# Nanobody variants against AriR

Target, the two-component-system connector protein AriR from Gammaproteobacteria: MHQQPDIYARLQDTALSDYFRNAGDKLVDESAVMSLAINSILQSEGHLNNKAIILWLIQALETTDDVVTADVIRKTLEIVVGYTMDDI

Starting nanobody (VHH), numbered sequentially along the chain: QLQLVESGGGLVQAGGSMRLSCAASGTIIYYLVGWHRQAPGKQRELVAKIFFEATEYDDSVKGRFTISRDNTKNTVYLQMNSLKVEDTAVYYCAAEDPSDSEKDYWGQGTQVTVSS

A model of the two together, with the target as the first chain:
């Protein structure tokens, strides 16, 4: 069993991992959503990468009926997609 | 298959304004949508992109161009202000599924020509 203080250990996108690690109090809710996504993917023995996180977040958004939770998921999606689709 | 149609291009004087539209044949909510341009003799370059409310711009257009979306019309816009001759190019709309990088959709392009 791996200890939980570094849920980002298996995420190869170090820029994305560092963004959340360094956010402090600014992204508390978004970081909690990231933890749920990462833990769920790892429990299902899926490959952990940005695209898996994006797919998980989209599915969570589609099944969420709470407006506040949906807004947090959308903001988390914006961050992860930003680090994934950096074509410049 | 998502289809994208650009409109709004044409001839405009330097310093002028122009608005491009990219109409999609279906919902684009979960797509990263971007405007690209290709000037003669140059490689195609990203101009602006939007996902939900997040936007990014090439440094050459910051403060002059604004990307936006209308969720009710499945349409993404590029408002171009303070146009320069170097903005002359064919402008393309592209939509990319961020969960599946092999599913890109492109419009046919619209010519923007800025005259001095």

All structures and outcomes here reflect a prediction model's view of the interface, not laboratory measurements.

## 1. S99Y

In the starting design, the first running best, S99 in the binder's CDR3 lay against target I54 and L55. In the model, S99Y appeared to leave the nanobody far worse at binding. The mutant could not be placed reliably on the target, so its contacts were unknown. A rigid aromatic ring may have been too bulky for this spot on the helix.

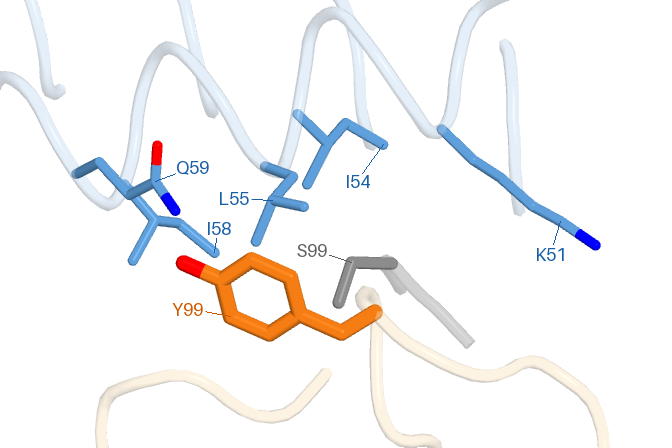
S99Y laid onto the starting pose, with the old side chain gray, the new one orange and target K51, I54, L55, I58 and Q59 blue. In every panel, a dashed line is a polar contact in that particular model; a bond that most other predictions lack is treated as absent in the text.

## 2. Y30R/F51Y

Binder Y30, in CDR1, touched target I58, L61 and E62, while F51, in CDR2, rested on target L77, E78 and V81. As a variant of the running best, Y30R/F51Y was predicted to be a far weaker binder. No dependable pose emerged. Both mutations brought more polarity to largely hydrophobic patches, and either could have been responsible.

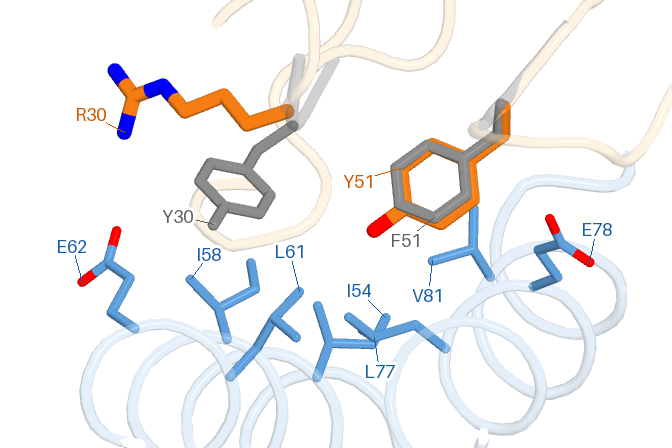
Y30R/F51Y overlaid on the starting pose, among target I58, L61, E62, L77, E78 and V81.

## 3. L32W/S99Y

Binder L32, in CDR1, contacted the target loop residue M85, and S99 met target I54 and L55. L32W/S99Y was computed to be highly unfavorable for binding, and the binder's position was uncertain. S99Y had already done badly alone, so this showed only that tryptophan at 32 did not rescue it.

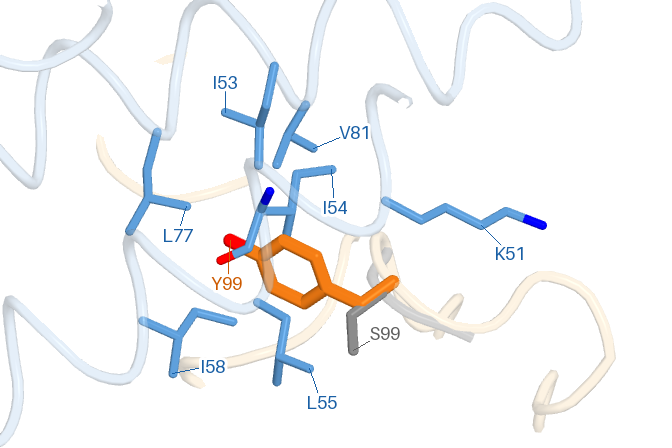
The S99Y mutation of this pair on the starting pose, with target residues including K51, I54, L55 and I58.

## 4. S99D/S101Q

In CDR3, binder S99 sat against target I54 and L55, and S101 hydrogen-bonded to target K51. The prediction for S99D/S101Q was that binding went sharply down. The model found no convincing arrangement of the chains. Placing a carboxylate against hydrophobic side chains was a plausible cost, though its effect could not be separated from that of S101Q.

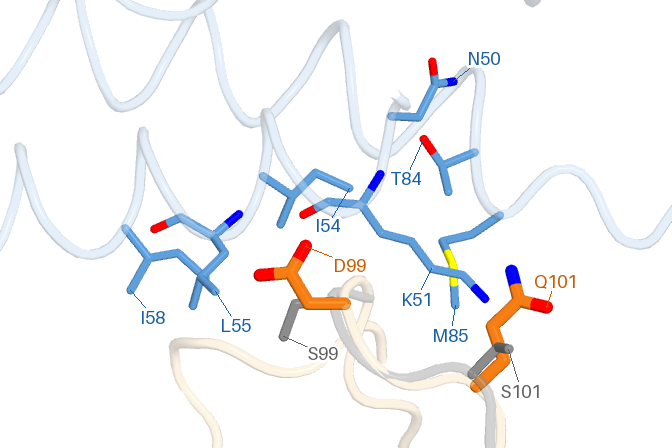
S99D/S101Q superimposed on the starting pose, near target K51, I54, L55 and M85.

## 5. F52L

Binder F52, in CDR2, leaned on the target's helical residues R74, L77 and E78. What F52L produced was tighter predicted binding, and the mutant became the running best. Leucine kept the same partners, while binder Y30 gained a hydrogen bond to target E62 and a contact with L77. Replacing the ring with a smaller side chain may have let CDR1 settle more closely.

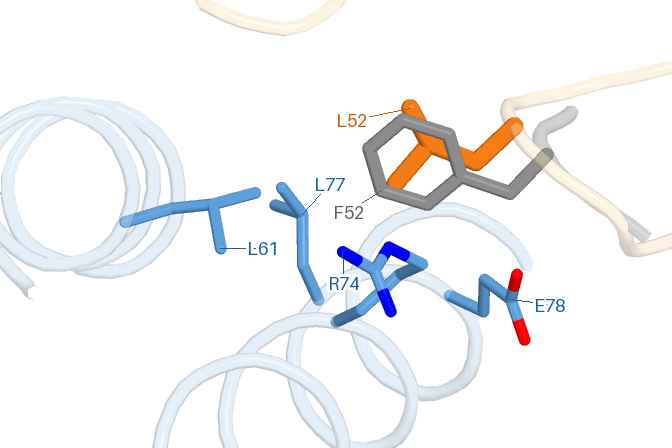
F52L beside target L61, R74, L77 and E78.

## 6. F51H

The ring of binder F51 covered target L77, E78 and V81. In the model, F51H appeared to make the nanobody much worse at binding than the running best. It yielded no trustworthy pose. Histidine is smaller and more polar than phenylalanine, and probably made a poor partner for the leucine and valine in this patch.

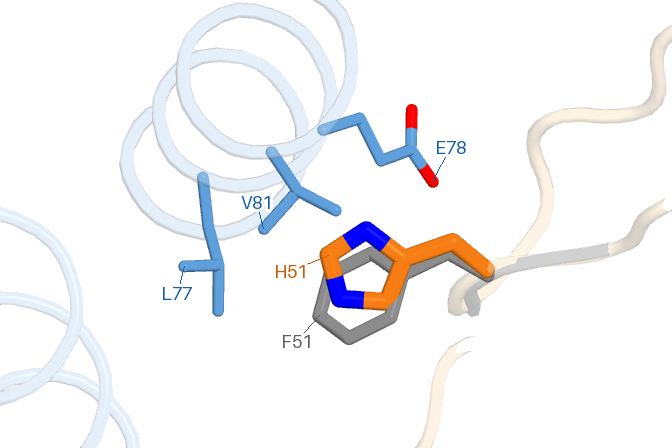
F51H laid onto the running best's pose, facing target L77, E78 and V81.

## 7. Y30R

Binder Y30 now touched target I58, L61, E62 and L77 and hydrogen-bonded to E62. Compared with the running best, Y30R was a far weaker binder in the prediction, with no reliable contacts to inspect. Arginine could in principle pair with E62, but that possibility apparently did not make up for removing a ring from the hydrophobic residues around it.

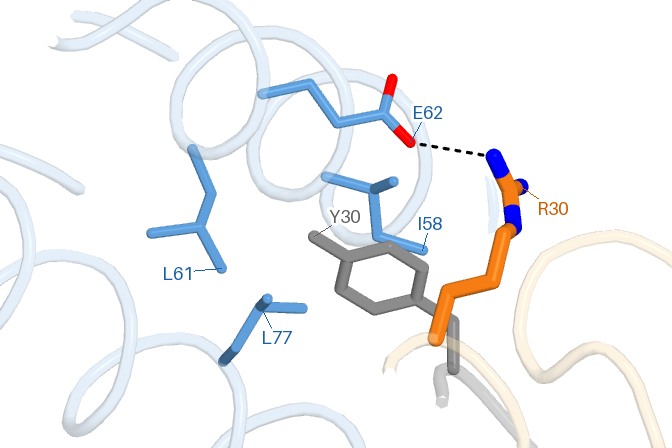
Y30R with target I58, L61, E62 and L77.

## 8. Y30W

This mutant put a larger aromatic in place of binder Y30, which lay among target I58, L61, E62 and L77. Y30W was predicted to be strongly unfavorable for binding. Tryptophan nevertheless kept those neighbors and the hydrogen bond to E62. Elsewhere, binder E53 picked up target R74, and binder S99 lost target I54. The larger ring may have shifted the binder, but these modest changes did not explain so large a drop.

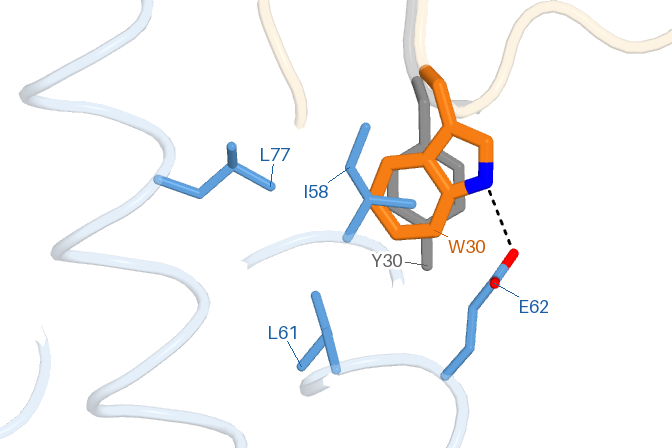
Y30W next to target I58, L61, E62 and L77.

## 9. L52H

Binder L52, carried forward from mutant 5, contacted target R74, L77 and E78. The model's call for L52H was that binding fell steeply. The complex was too uncertain to read. Histidine brought back a rigid ring, this time a polar one, which may have fitted poorly while also offering less hydrophobic surface than phenylalanine.

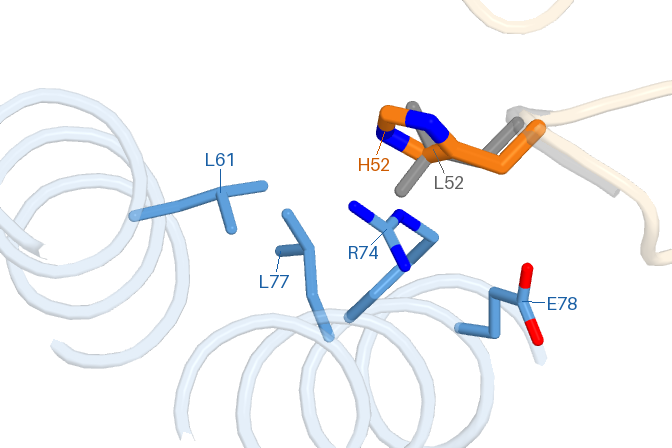
L52H overlaid on the running best's pose, near target L61, R74, L77 and E78.

## 10. Y30H

Here a smaller ring replaced binder Y30, the neighbor of target I58, L61, E62 and L77. What Y30H produced was much weaker modelled binding. Histidine still touched I58 and hydrogen-bonded to E62, but no longer reached L61 or L77. Together with Y30W, this suggested that the hydrogen bond was not enough and that tyrosine's size and shape mattered.

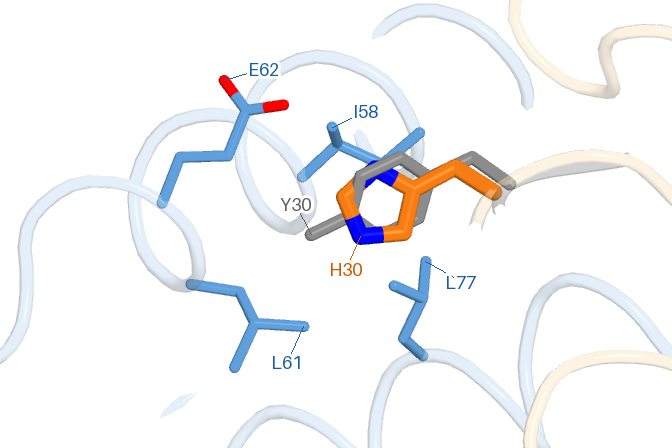
Y30H alongside target I58, L61, E62 and L77.

## 11. L52Q/E96I

Binder L52 met target R74, L77 and E78, while E96, in CDR3, lay against target M85. In the model, L52Q/E96I appeared to leave the nanobody better at binding, and both mutations entered the running best.

Q52 kept R74 and E78 but gave up L77, and I96 stayed on M85. Binder A54 gained a backbone hydrogen bond to target E78, although binder E53 came near the like-charged target D71. Flexible, polar glutamine plausibly suited its charged neighbors, and isoleucine plausibly suited methionine better than glutamate had. Neither mutation was tried alone, so neither could be given the credit.

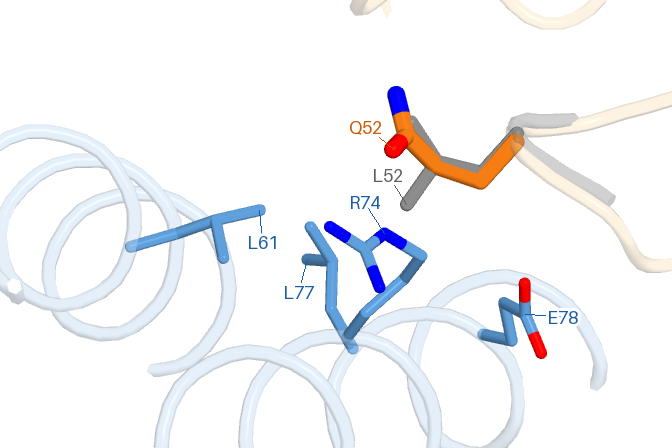
The L52Q mutation of this pair, with target L61, R74, L77 and E78.

## 12. P98D

Binder P98, in CDR3, bridged target I54, V81 and M85. As a variant of the running best, P98D was expected from the model to be a far weaker binder. No binding position could be assigned with confidence. Aspartate would have put a charge into a hydrophobic cluster and removed proline's restraint on the loop, and either effect could have hurt.

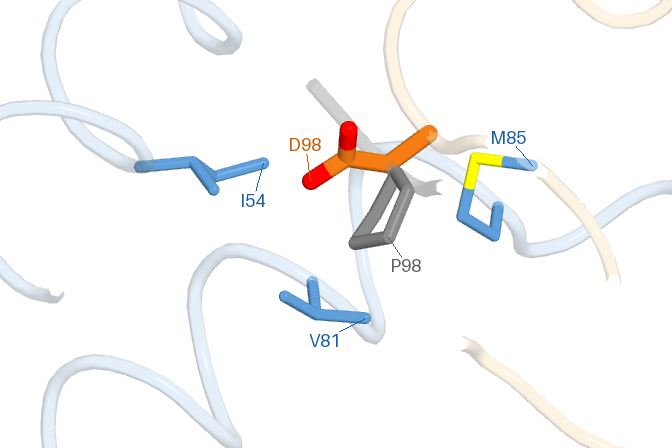
P98D superimposed on the running best's pose, among target I54, V81 and M85.

## 13. S101E

Binder S101 formed a hydrogen bond with target K51. S101E was roughly neutral for predicted binding and was not carried forward. Glutamate lay against target K51 and M85 without that hydrogen bond. The added packing may have offset the lost bond, and simply placing an opposite charge near the lysine brought no evident benefit.

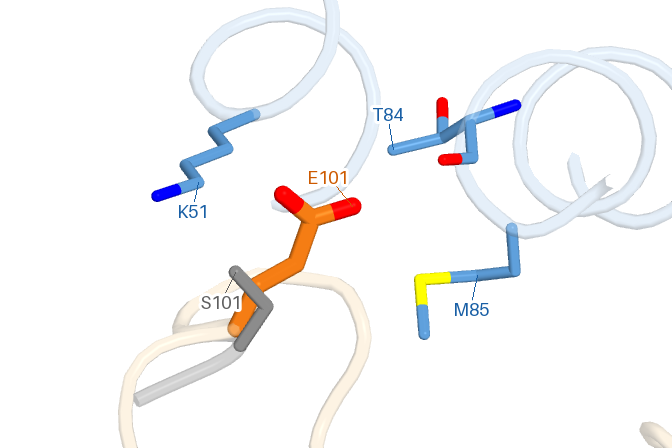
S101E near target K51, T84 and M85.

## 14. E53T

Binder E53, in CDR2, touched target R74 and made a backbone hydrogen bond to E78, with its charge close to the acidic D71 and E78. The computed call for E53T was that binding stayed about flat, so the running best kept E53. Threonine preserved the backbone bond, added another hydrogen bond to E78 and removed the like-charge pairing, but lost R74. These changes may have roughly cancelled.

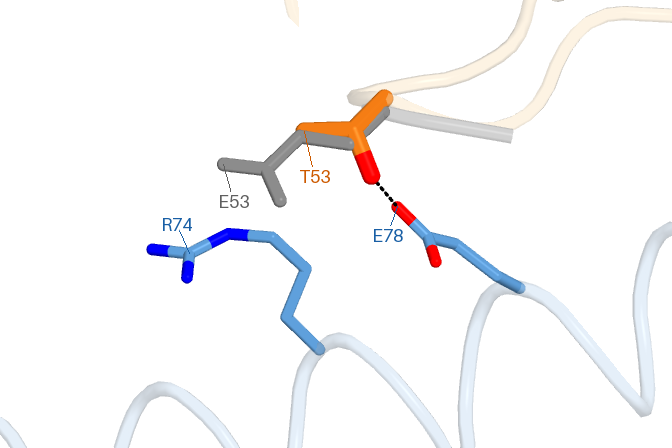
E53T beside target R74 and E78.

## 15. F51V

Binder F51 still rested on target L77, E78 and V81. What F51V produced in the prediction was far weaker binding, with no well-defined pose. Valine is hydrophobic but short, and probably could not span the patch. Taken with F51H, the result suggested that this position needed both bulk and a nonpolar surface.

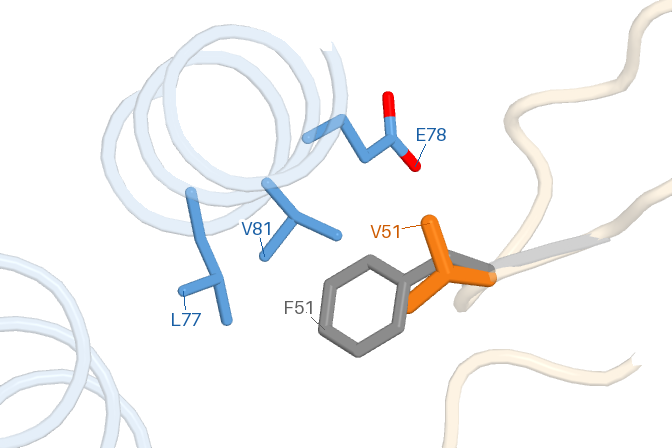
F51V laid onto the running best's pose, opposite target L77, E78 and V81.

## 16. S99L

Binder S99 offered a small polar side chain to target I54 and L55. In the model, S99L appeared to make the nanobody better at binding, and the mutant became the running best. Leucine kept I54 and L55 and also reached target K51, while binder K49 lost its hydrogen bond to the backbone of target M85. An aliphatic side chain likely covered this hydrophobic surface better than serine, without tyrosine's bulk or aspartate's charge.

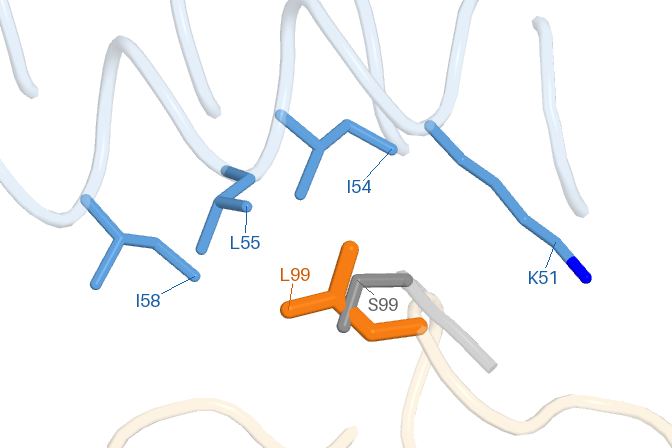
S99L with target K51, I54, L55 and I58.

## 17. A54G/I96L

Binder A54, in CDR2, touched target E78 and bonded to it through the backbone, while binder I96 contacted target M85. Relative to the running best, A54G/I96L was predicted to be a weaker binder and was not kept.

G54 held the backbone bond but lost the packing against E78. L96 reached target I88 as well as M85, while binder S101 lost a contact with M85. Glycine may have loosened CDR2, or leucine may have disturbed the fit around M85; the pair did not distinguish these explanations.

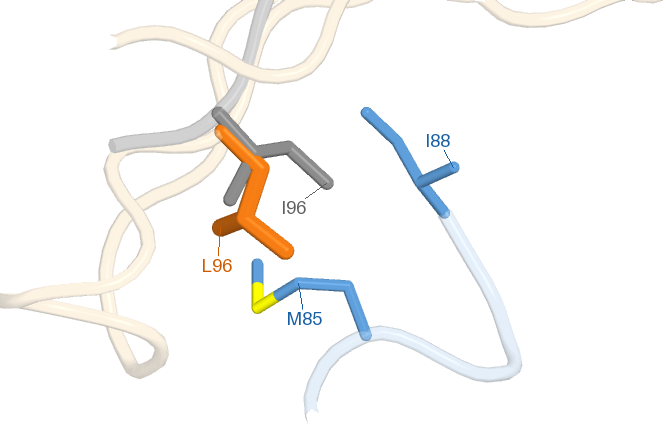
The I96L mutation of this pair, near target M85 and I88.

## The best design

Mutant 16 ranked highest, with a confidently modelled interface and far better predicted binding than the start. It carried F52Q/E96I/S99L, with position 52 having passed through leucine.

Final sequence: QLQLVESGGGLVQAGGSMRLSCAASGTIIYYLVGWHRQAPGKQRELVAKIFQEATEYDDSVKGRFTISRDNTKNTVYLQMNSLKVEDTAVYYCAAIDPLDSEKDYWGQGTQVTVSS

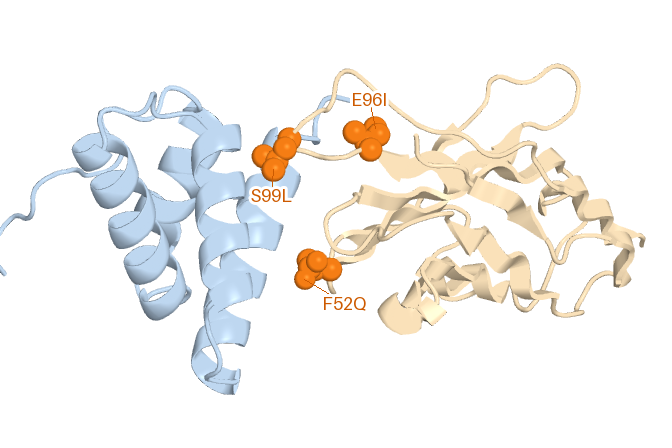
The whole final complex, with the target pale blue, the binder pale orange and the side chains that differ from the start as orange spheres.

## What the predictions favored against AriR

The predictions favored closely fitted side chains on the target's hydrophobic helical surface, with polar groups meeting the charged residues nearby. Binder Y30, F51 and P98 appeared to carry the interface, as every replacement tried ranked far lower. Position 30 favored tyrosine, lying on target I58 and L77 and hydrogen-bonding to E62. Position 51 favored phenylalanine over target L77 and V81, and position 98 favored proline among target I54, V81 and M85, although only aspartate was tried in its place.

Around these residues, the model preferred leucine at binder position 99, against target K51, I54 and L55. Position 52 did best without a ring, as leucine or as glutamine combined with isoleucine at 96 on target M85. Binder positions 53 and 101 were more forgiving, accepting threonine and glutamate respectively with little predicted change.

The changes to avoid in the binder, on these predictions, were arginine or a differently sized ring at 30, a smaller or more polar residue at 51, histidine at 52, aspartate at 98 and tyrosine at 99. S99D/S101Q and A54G/I96L were disfavored as pairs. On the hydrophobic patches, matching size and shape seemed to count for more than adding bulk or charge.